# Review of an antibody Fv against macrophage stimulating 1 receptor

The target was macrophage stimulating 1 receptor (C-met-tyrosine kinase), a, from Scleractinia.

Target sequence, possibly a single domain: MTGAMKYSTKSDVWSFGIVLFEICTIGAEPYPGISPYKLPSVLLKGYRIPKPEYFKDELYDIMLKCWETEPENRPSFDSLCTSIRGLNMRSNQNYVNIQDCLEAYESESNA

Starting Fv, numbered sequentially along each chain: VH: QVQLQQSGPGLVKPSGTLSLTCAVSGAVIDAIYTYSWVRQSPGRGLEWIGGINLERGPKYSPSLKSRVTMSVDQPKNQFSLHLTSVTAADTAVYYCARHGRDFAYWGQGTLVTVSS VL: DIQLTQSPSSLSVSVGDRVTITCRASQAISGYLAWYQQKPGKAPKLLLYAASNLQSGVPSRFSGSGSGTDFTLTISSLQPEDFATYYCQHTNGYYFFGGGTKVEIK

Predicted structure:
Amino acid sequence: MTGAMKYSTKSDVWSFGIVLFEICTIGAEPYPGISPYKLPSVLLKGYRIPKPEYFKDELYDIMLKCWETEPENRPSFDSLCTSIRGLNMRSNQNYVNIQDCLEAYESESNA
Amino acid sequence: QVQLQQSGPGLVKPSGTLSLTCAVSGAVIDAIYTYSWVRQSPGRGLEWIGGINLERGPKYSPSLKSRVTMSVDQPKNQFSLHLTSVTAADTAVYYCARHGRDFAYWGQGTLVTVSS
Amino acid sequence: DIQLTQSPSSLSVSVGDRVTITCRASQAISGYLAWYQQKPGKAPKLLLYAASNLQSGVPSRFSGSGSGTDFTLTISSLQPEDFATYYCQHTNGYYFFGGGTKVEIK
């Protein structure tokens, strides 16, 4: 896989982070009250979805890494898999649903 | 609960090598986080020395790059700092830290004195 | 290299005072700024991340604002446990810290 493939995979990592947030919040809107026209500038200034109080710190840290401004700073799907599997050892039902989603993304990435 | 426990000698001779180790408990060292060393001297504030990420490798402060190496011992769940050719200017409290974006987890600190 | 300049370097205040500390970056940073509190003999403690987001367990009297190059930490009504040194940090690149602001009892 070349550098162009790596950048494509890293764009998918951002989207995975958004999907992860939606799964773990049971469908909450990621950036409520921010218009689509303003969102890019807000993101460039570094604003990100705040941590919901009920999230574990490690889950939120994974999401924040998926949303790094620079794609090269975002984790690989292999790293995401390893970290998420570690979270799922804590027997959380939402983490089981996350594992199923991650395996779908991992399969696409490796194909 | 994630905890970082530092170890290593508190006294190093000039021109020697400063070596510190940070043991991580409550979590496995992974590629999501960066595992860093930060130092602080009485006349200076906090100074990031460098950090290591399992996927992206080490990154070192430009001012220290020529003298610093970092490593991870995955079986022991530890990461380490080596700073060579030390002088009195390297006397400081050294902290290890684990961070994603922000430094939320810190070791207890180790005062390292460079003295004959 | 990003340089962070904190002001003031120290201040003497009383319990109940409103405290404002500034951090100026040498070039624009994309909200990758954190604030830490440090008490003598202890490691720094994260207060705010992404310039304005309050870390879990941090009292609501702490707030942050700013973007681009100019950032502010505010303590709305200083409490006895808030006497400490405060640091800003660029949370990207080489993770440079500001020089610190010591908040002392008057």

All structures and outcomes here were predicted computationally, and none has been tested by experiment.

## Light-chain CDR-L2 and the heavy-chain loops

Design 1 changed light-chain A to Y at position 50, in CDR-L2, and was predicted to strengthen binding. Alanine had only grazed target G46, whereas tyrosine packed against target G46 and L64 and hydrogen-bonded to E68. Its ring probably filled space while carrying a hydroxyl within reach of the carboxylate. Heavy-chain R101 also exchanged its proximity to the positively charged target R48 for salt bridges with D57 and D61. Light-chain S30 and G31 lost hydrogen bonds to the backbone of target L44 and K45. This design became the baseline.

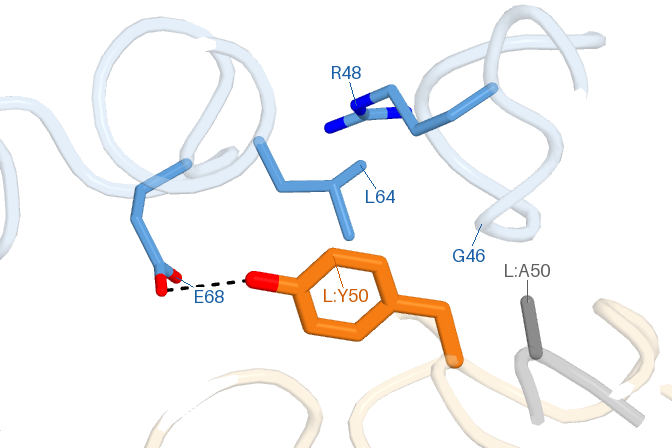
Light-chain A to Y at position 50, with the old side chain gray, the new one orange, and target G46, R48, L64 and E68 blue. These views use one predicted model apiece and draw its polar contacts as dashes; the discussion ignores those that don't recur across predictions.

Design 2 combined heavy-chain I to W at position 32, in CDR-H1, with light-chain Y to W at framework position 49. The pair was predicted to be severely damaging. Heavy-chain I32 had nestled against target I62, K65, P75, L80 and S83, while light-chain Y49 had hydrogen-bonded to target Y60 and rested on L64. The variant could not be placed reliably. Tryptophan may have been too bulky at either site, and neither edit was kept.

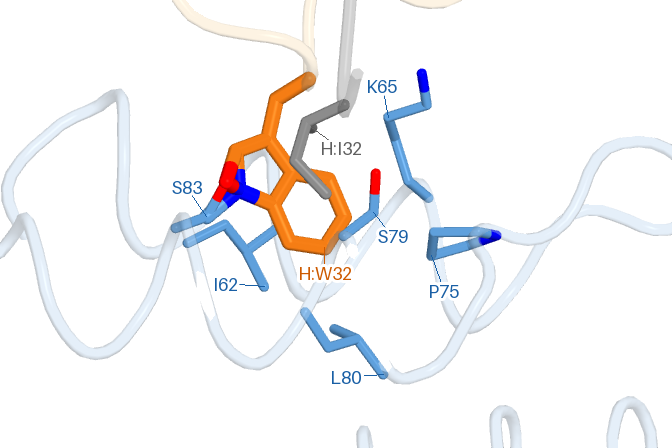
Heavy-chain I to W at position 32, among target I62, K65, P75, L80 and S83.

In design 3, heavy-chain E to Y at position 55 (CDR-H2) and R to T at position 101 (CDR-H3) were predicted to weaken binding greatly. E55 had hydrogen-bonded to target S76 and S79, and R101 had lain along target Y60 and L64 while pairing with D57 and D61. No dependable complex emerged. Losing either charged side chain could have been responsible, and the baseline stood.

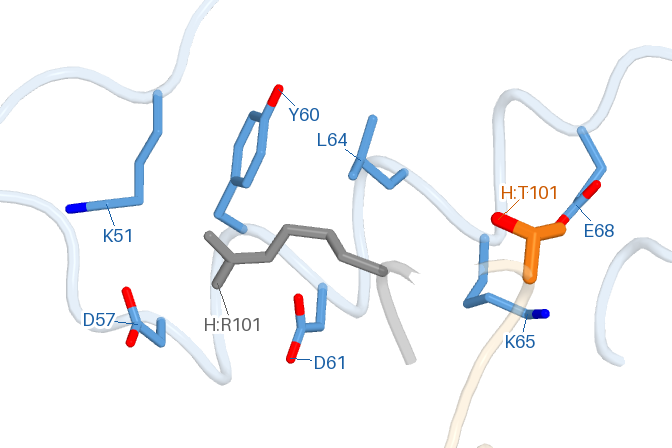
Heavy-chain R to T at position 101, overlaid on the baseline pose near target D57, Y60, D61 and L64.

## The light-chain tyrosines and their heavy-chain partners

Design 4 made the light-chain edits Y to F at position 32 (CDR-L1) and Y to N at position 50, which were predicted to weaken binding. Y32 had hydrogen-bonded to target E68 and the backbone of T69 and E70. Phenylalanine, lacking the hydroxyl, sat against target G46 instead. The shorter N50 merely brushed target Y60, and heavy-chain R101 lost its salt bridge to target D57. Both edits removed bonding to target E68, a plausible cost, and both were dropped.

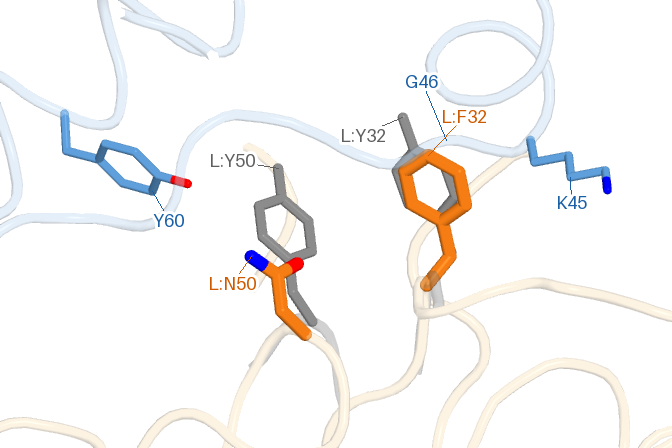
Light-chain Y to F at position 32 and Y to N at position 50, with the old binder overlaid on the new pose near target K45, G46 and Y60.

Design 5 carried only heavy-chain R to F at position 101. It was predicted to be highly damaging and was discarded. With no trustworthy pose, the new contacts were unknown. Phenylalanine offered a surface for packing but no charge, suggesting that arginine's pairing with target D57 and D61 was important.

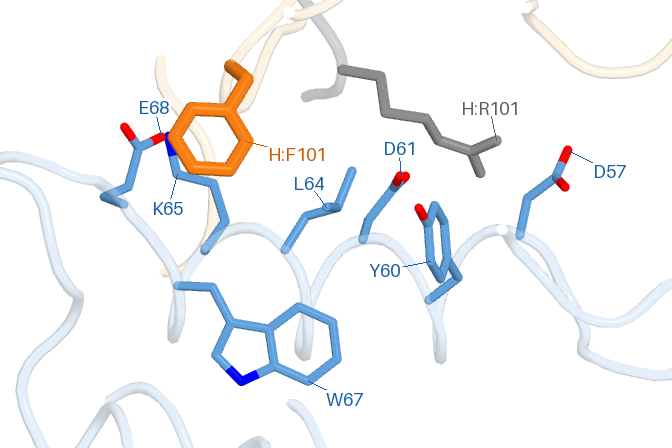
Heavy-chain R to F at position 101, overlaid on the baseline pose near target D57, Y60, D61 and L64.

Light-chain Y to I at position 49, the sole edit in design 6, was predicted to weaken binding sharply. Isoleucine gave up the hydrogen bond to target Y60 and scarcely reached L64. Heavy-chain R101 also lost its bridge to target D57, although light-chain Y32 gained a hydrogen bond to target T69. This framework position appeared to need tyrosine's reach and hydroxyl, and Y49 stayed.

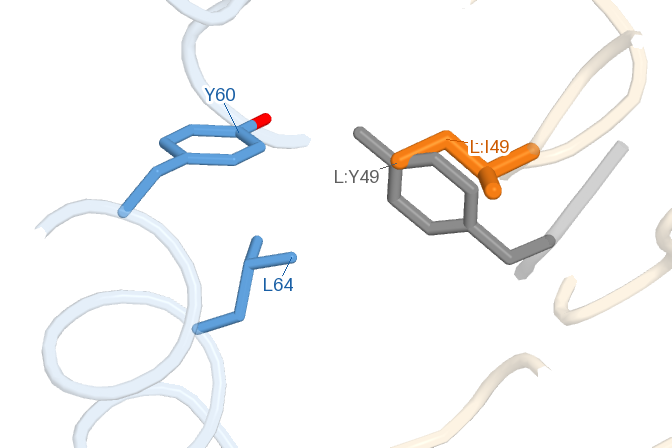
Light-chain Y to I at position 49, beside target Y60 and L64.

Design 7 paired heavy-chain I to Y at position 32 with light-chain Y to R at position 49, and was predicted to be very damaging. No reliable arrangement showed what replaced the old packing around target I62 and L64 or the bond to Y60. As in design 2, a large ring may have crowded the isoleucine's site, but removing light-chain Y49 had already been costly alone. The baseline was unchanged.

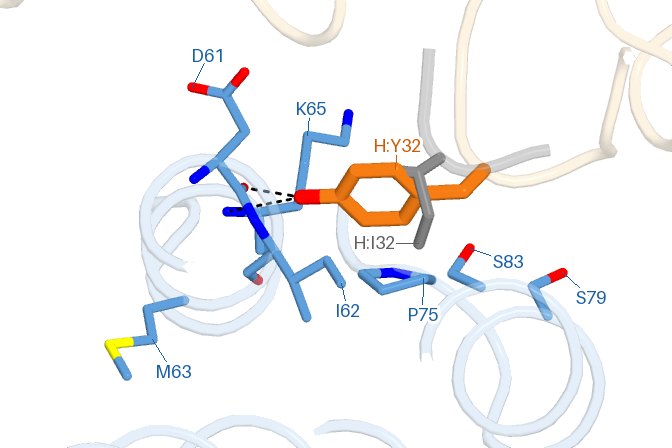
Heavy-chain I to Y at position 32, among target D61, I62, K65, P75 and S83.

## CDR-H1, CDR-H2 and the light-chain rim

Design 8 introduced heavy-chain A to N at position 27 and D to S at position 30, both in CDR-H1, and was predicted to be advantageous. A27 had made no lasting contact, but N27 packed against target E58 and hydrogen-bonded to it. S30 preserved aspartate's hydrogen bond to target S83. Heavy-chain E55 lost its bond to the backbone of target S76, and heavy-chain R56 no longer sat near the like charge of target K65. The gain could have come from the new amide contact, from shedding negative charge near an acidic surface, or from both. The pair entered the baseline.

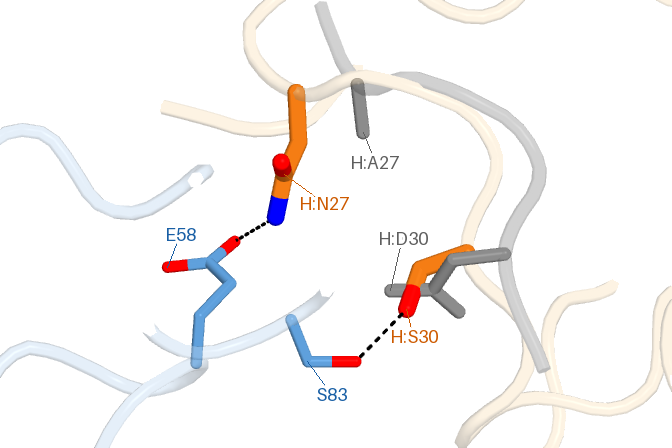
Heavy-chain A to N at position 27 and D to S at position 30, with target E58 and S83.

For design 9, heavy-chain R to K at position 56 (CDR-H2) and light-chain S to W at position 52 (CDR-L2) were predicted to leave binding about the same. Lysine retained arginine's hydrogen bond to the backbone of target E72 but lost its contacts with N73. Where serine had skimmed target Y47, tryptophan lay against K45 and bonded to its backbone. The loss and gain may have cancelled, and neither edit was adopted.

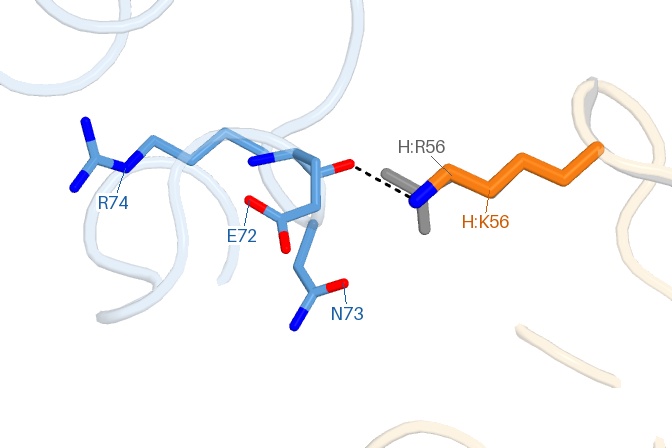
Heavy-chain R to K at position 56, near target E72, N73 and R74.

Design 10 changed heavy-chain A to Y at position 31 (CDR-H1) and E to Y at position 55. Binding was predicted to weaken drastically, and the edits were set aside. A31 had hardly touched target S79, while E55 had hydrogen-bonded to target S76 and S79. The variant had no convincing pose. Sharing heavy-chain Y55 with design 3 cast suspicion on that edit, though it was never tried alone.

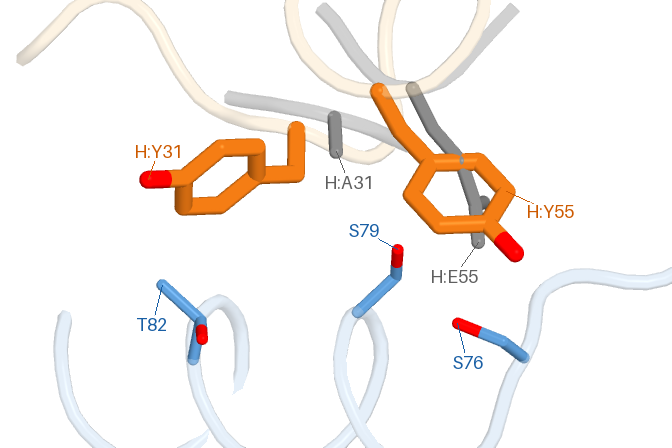
Heavy-chain A to Y at position 31 and E to Y at position 55, overlaid on the baseline pose near target S76, S79 and T82.

Heavy-chain Y to W at position 33 (CDR-H1) and E to D at position 55 formed design 11, which was predicted to be strongly damaging. Tryptophan spread over target D61, I62 and K65 without tyrosine's hydrogen bond to D61. Aspartate, one carbon shorter than glutamate, apparently could not reach far enough to bond with target S76 and S79. Heavy-chain I32 shifted its packing off target I62, heavy-chain N27 stopped packing against target E58, and heavy-chain R101 lost its bridge to target D57. Neither edit was retained.

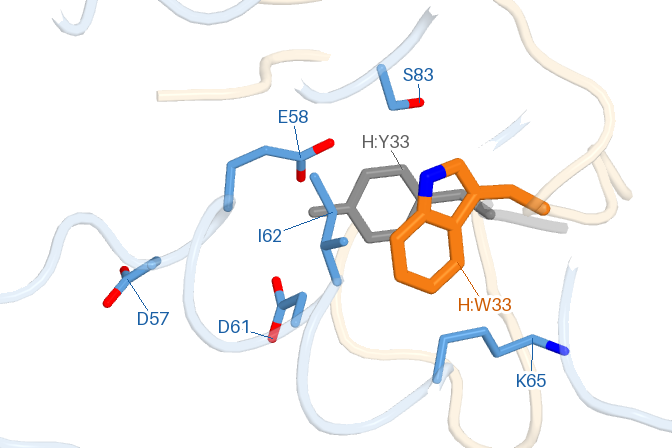
Heavy-chain Y to W at position 33, with target E58, D61, I62 and K65.

Design 12, with heavy-chain Y to D at position 33 and light-chain S to L at position 56 (CDR-L2), was predicted to weaken binding. D33 abandoned tyrosine's contacts with target D61 and only grazed K65, perhaps because a carboxylate suited this acidic stretch poorly. Light-chain position 56 stayed peripheral, near target K51. Heavy-chain Y105 switched its hydrogen bond from target D57 to D61. The baseline remained design 8.

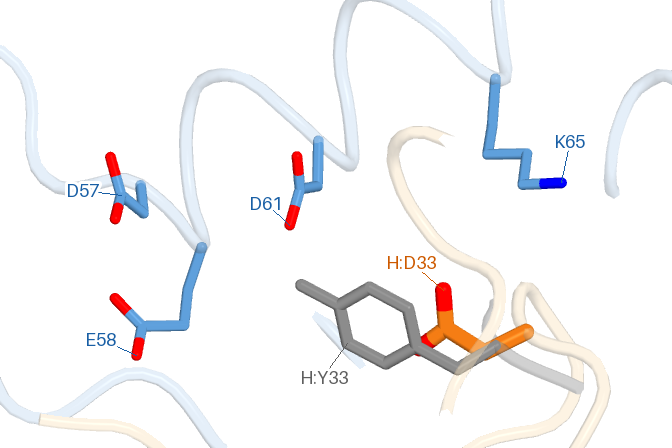
Heavy-chain Y to D at position 33, near target D57, E58, D61 and K65.

In design 13, heavy-chain A to H at position 31 was predicted to be tolerated, with no clear change. Histidine turned a glancing contact with target S79 into packing against S79 and T82, and heavy-chain Y33 gained packing against target E58. Possibly offsetting this, heavy-chain I32 lost its packing against target S83, as did light-chain Y50 against target L64. The baseline did not change.

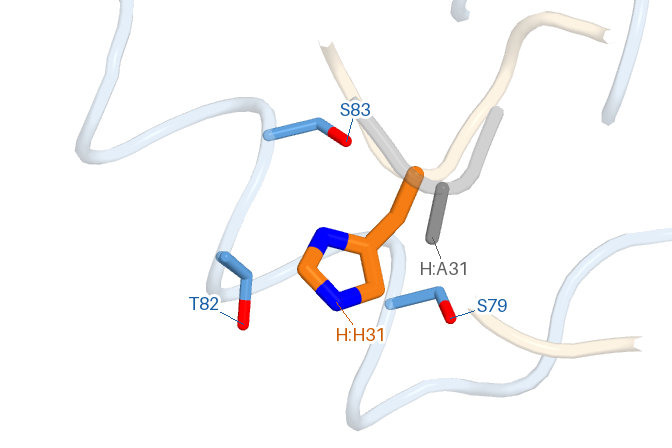
Heavy-chain A to H at position 31, beside target S79, T82 and S83.

## Around CDR-L1 and CDR-H3

Design 14 changed light-chain S to Y at position 30 and G to R at position 31, both in CDR-L1, and was predicted to be damaging. The small residues had touched the target only lightly. Y30 now packed against target K45, and R31 made a backbone-to-backbone hydrogen bond with it. Despite some other gains, light-chain Y32 lost its bond to target E68, heavy-chain Y105 its bond to target D57, and heavy-chain N27 its packing against target E58. The added bulk may have shifted the Fv, and the edits were dropped.

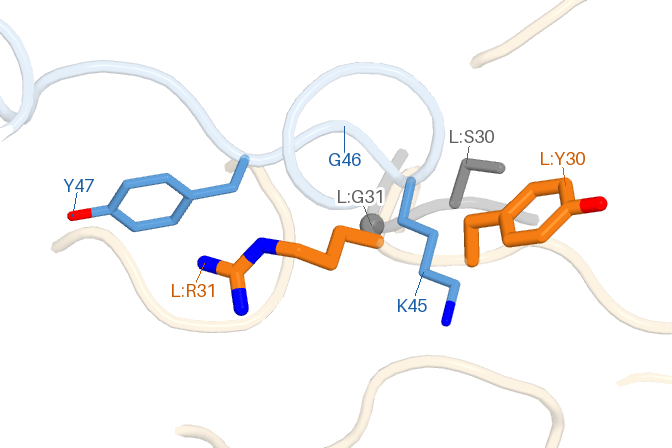
Light-chain S to Y at position 30 and G to R at position 31, with the old binder overlaid on the new pose near target K45, G46 and Y47.

Design 15 joined heavy-chain A to H at position 31 with heavy-chain Y to R at position 105 (CDR-H3). Together they were predicted to strengthen binding. H31 again lay against target S79 and T82, while R105 replaced a hydrogen bond to target D57 with a salt bridge. Heavy-chain E55 regained its bond to the backbone of target S76, though heavy-chain R98 lost a bridge to target D61. Since H31 alone had been neutral, the benefit probably came from arginine's charge, by itself or together with histidine. This became the baseline.

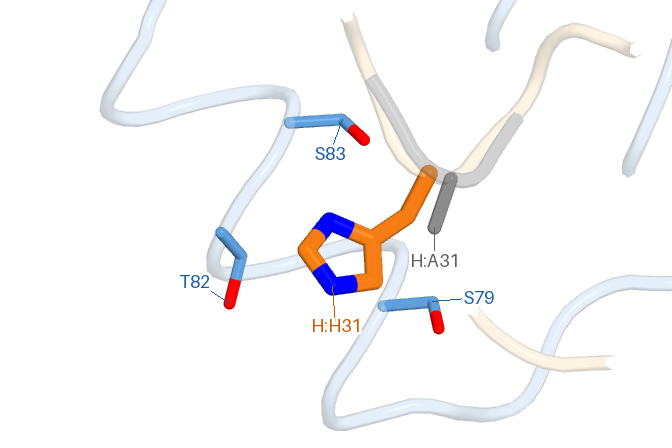
Heavy-chain A to H at position 31, with target S79, T82 and S83.

Design 16 combined heavy-chain G to L at position 100 (CDR-H3) with light-chain Y to T at position 32, and was predicted to weaken binding severely. Glycine had just brushed target K65, whereas leucine pressed against D61, L64 and K65. That may have displaced heavy-chain R101, which traded its bridges to target D57 and D61 for pairing with E68. The short light-chain T32 kept none of tyrosine's contacts with target E68, T69, E70 and N73. Either edit could have explained the outcome, and neither was kept.

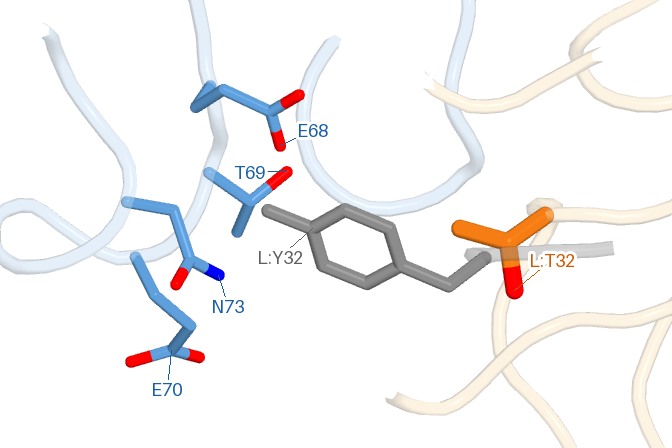
Light-chain Y to T at position 32, near target E68, T69, E70 and N73.

## The whole interface

Design 15 was the best overall and was predicted to bind far more strongly than the starting Fv. It carried light-chain Y50 and heavy-chain N27, S30, H31 and R105.

Final sequence: VH: QVQLQQSGPGLVKPSGTLSLTCAVSGNVISHIYTYSWVRQSPGRGLEWIGGINLERGPKYSPSLKSRVTMSVDQPKNQFSLHLTSVTAADTAVYYCARHGRDFARWGQGTLVTVSS VL: DIQLTQSPSSLSVSVGDRVTITCRASQAISGYLAWYQQKPGKAPKLLLYYASNLQSGVPSRFSGSGSGTDFTLTISSLQPEDFATYYCQHTNGYYFFGGGTKVEIK

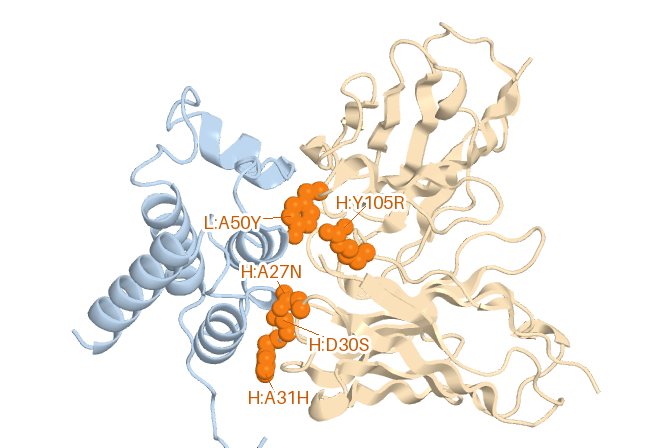
The final complex, with the target pale blue, the binder pale orange, and side chains that differ from the start as orange spheres.

The predictions favored positive charge facing target D57, E58 and D61, supplied by heavy-chain R98, R101 and R105, with the clearest evidence for R101. They also favored light-chain tyrosines that could both pack and hydrogen-bond: Y49 at target Y60 and L64, Y50 at target G46 and E68, and Y32 along target E68 to N73. Single edits supported Y49 and Y50, whereas Y32 was only altered alongside other positions.

With that same caveat, the predictions favored a compact hydrophobic side chain at heavy-chain position 32, tyrosine at 33 to bond with target D61, and glutamate at 55 to reach target S76 and S79. Small, neutral polar residues were preferred as a pair at heavy-chain positions 27 and 30. Heavy-chain positions 31 and 56 and light-chain position 52 allowed some variation.

The predictions disfavored removing the charge of heavy-chain R101 or replacing the interface tyrosines. They also went against designs with large rings at heavy-chain position 32 or 55, or added bulk at heavy-chain position 100 or light-chain positions 30 and 31. New packing tended not to help when it came at the expense of the established salt bridges and hydrogen bonds.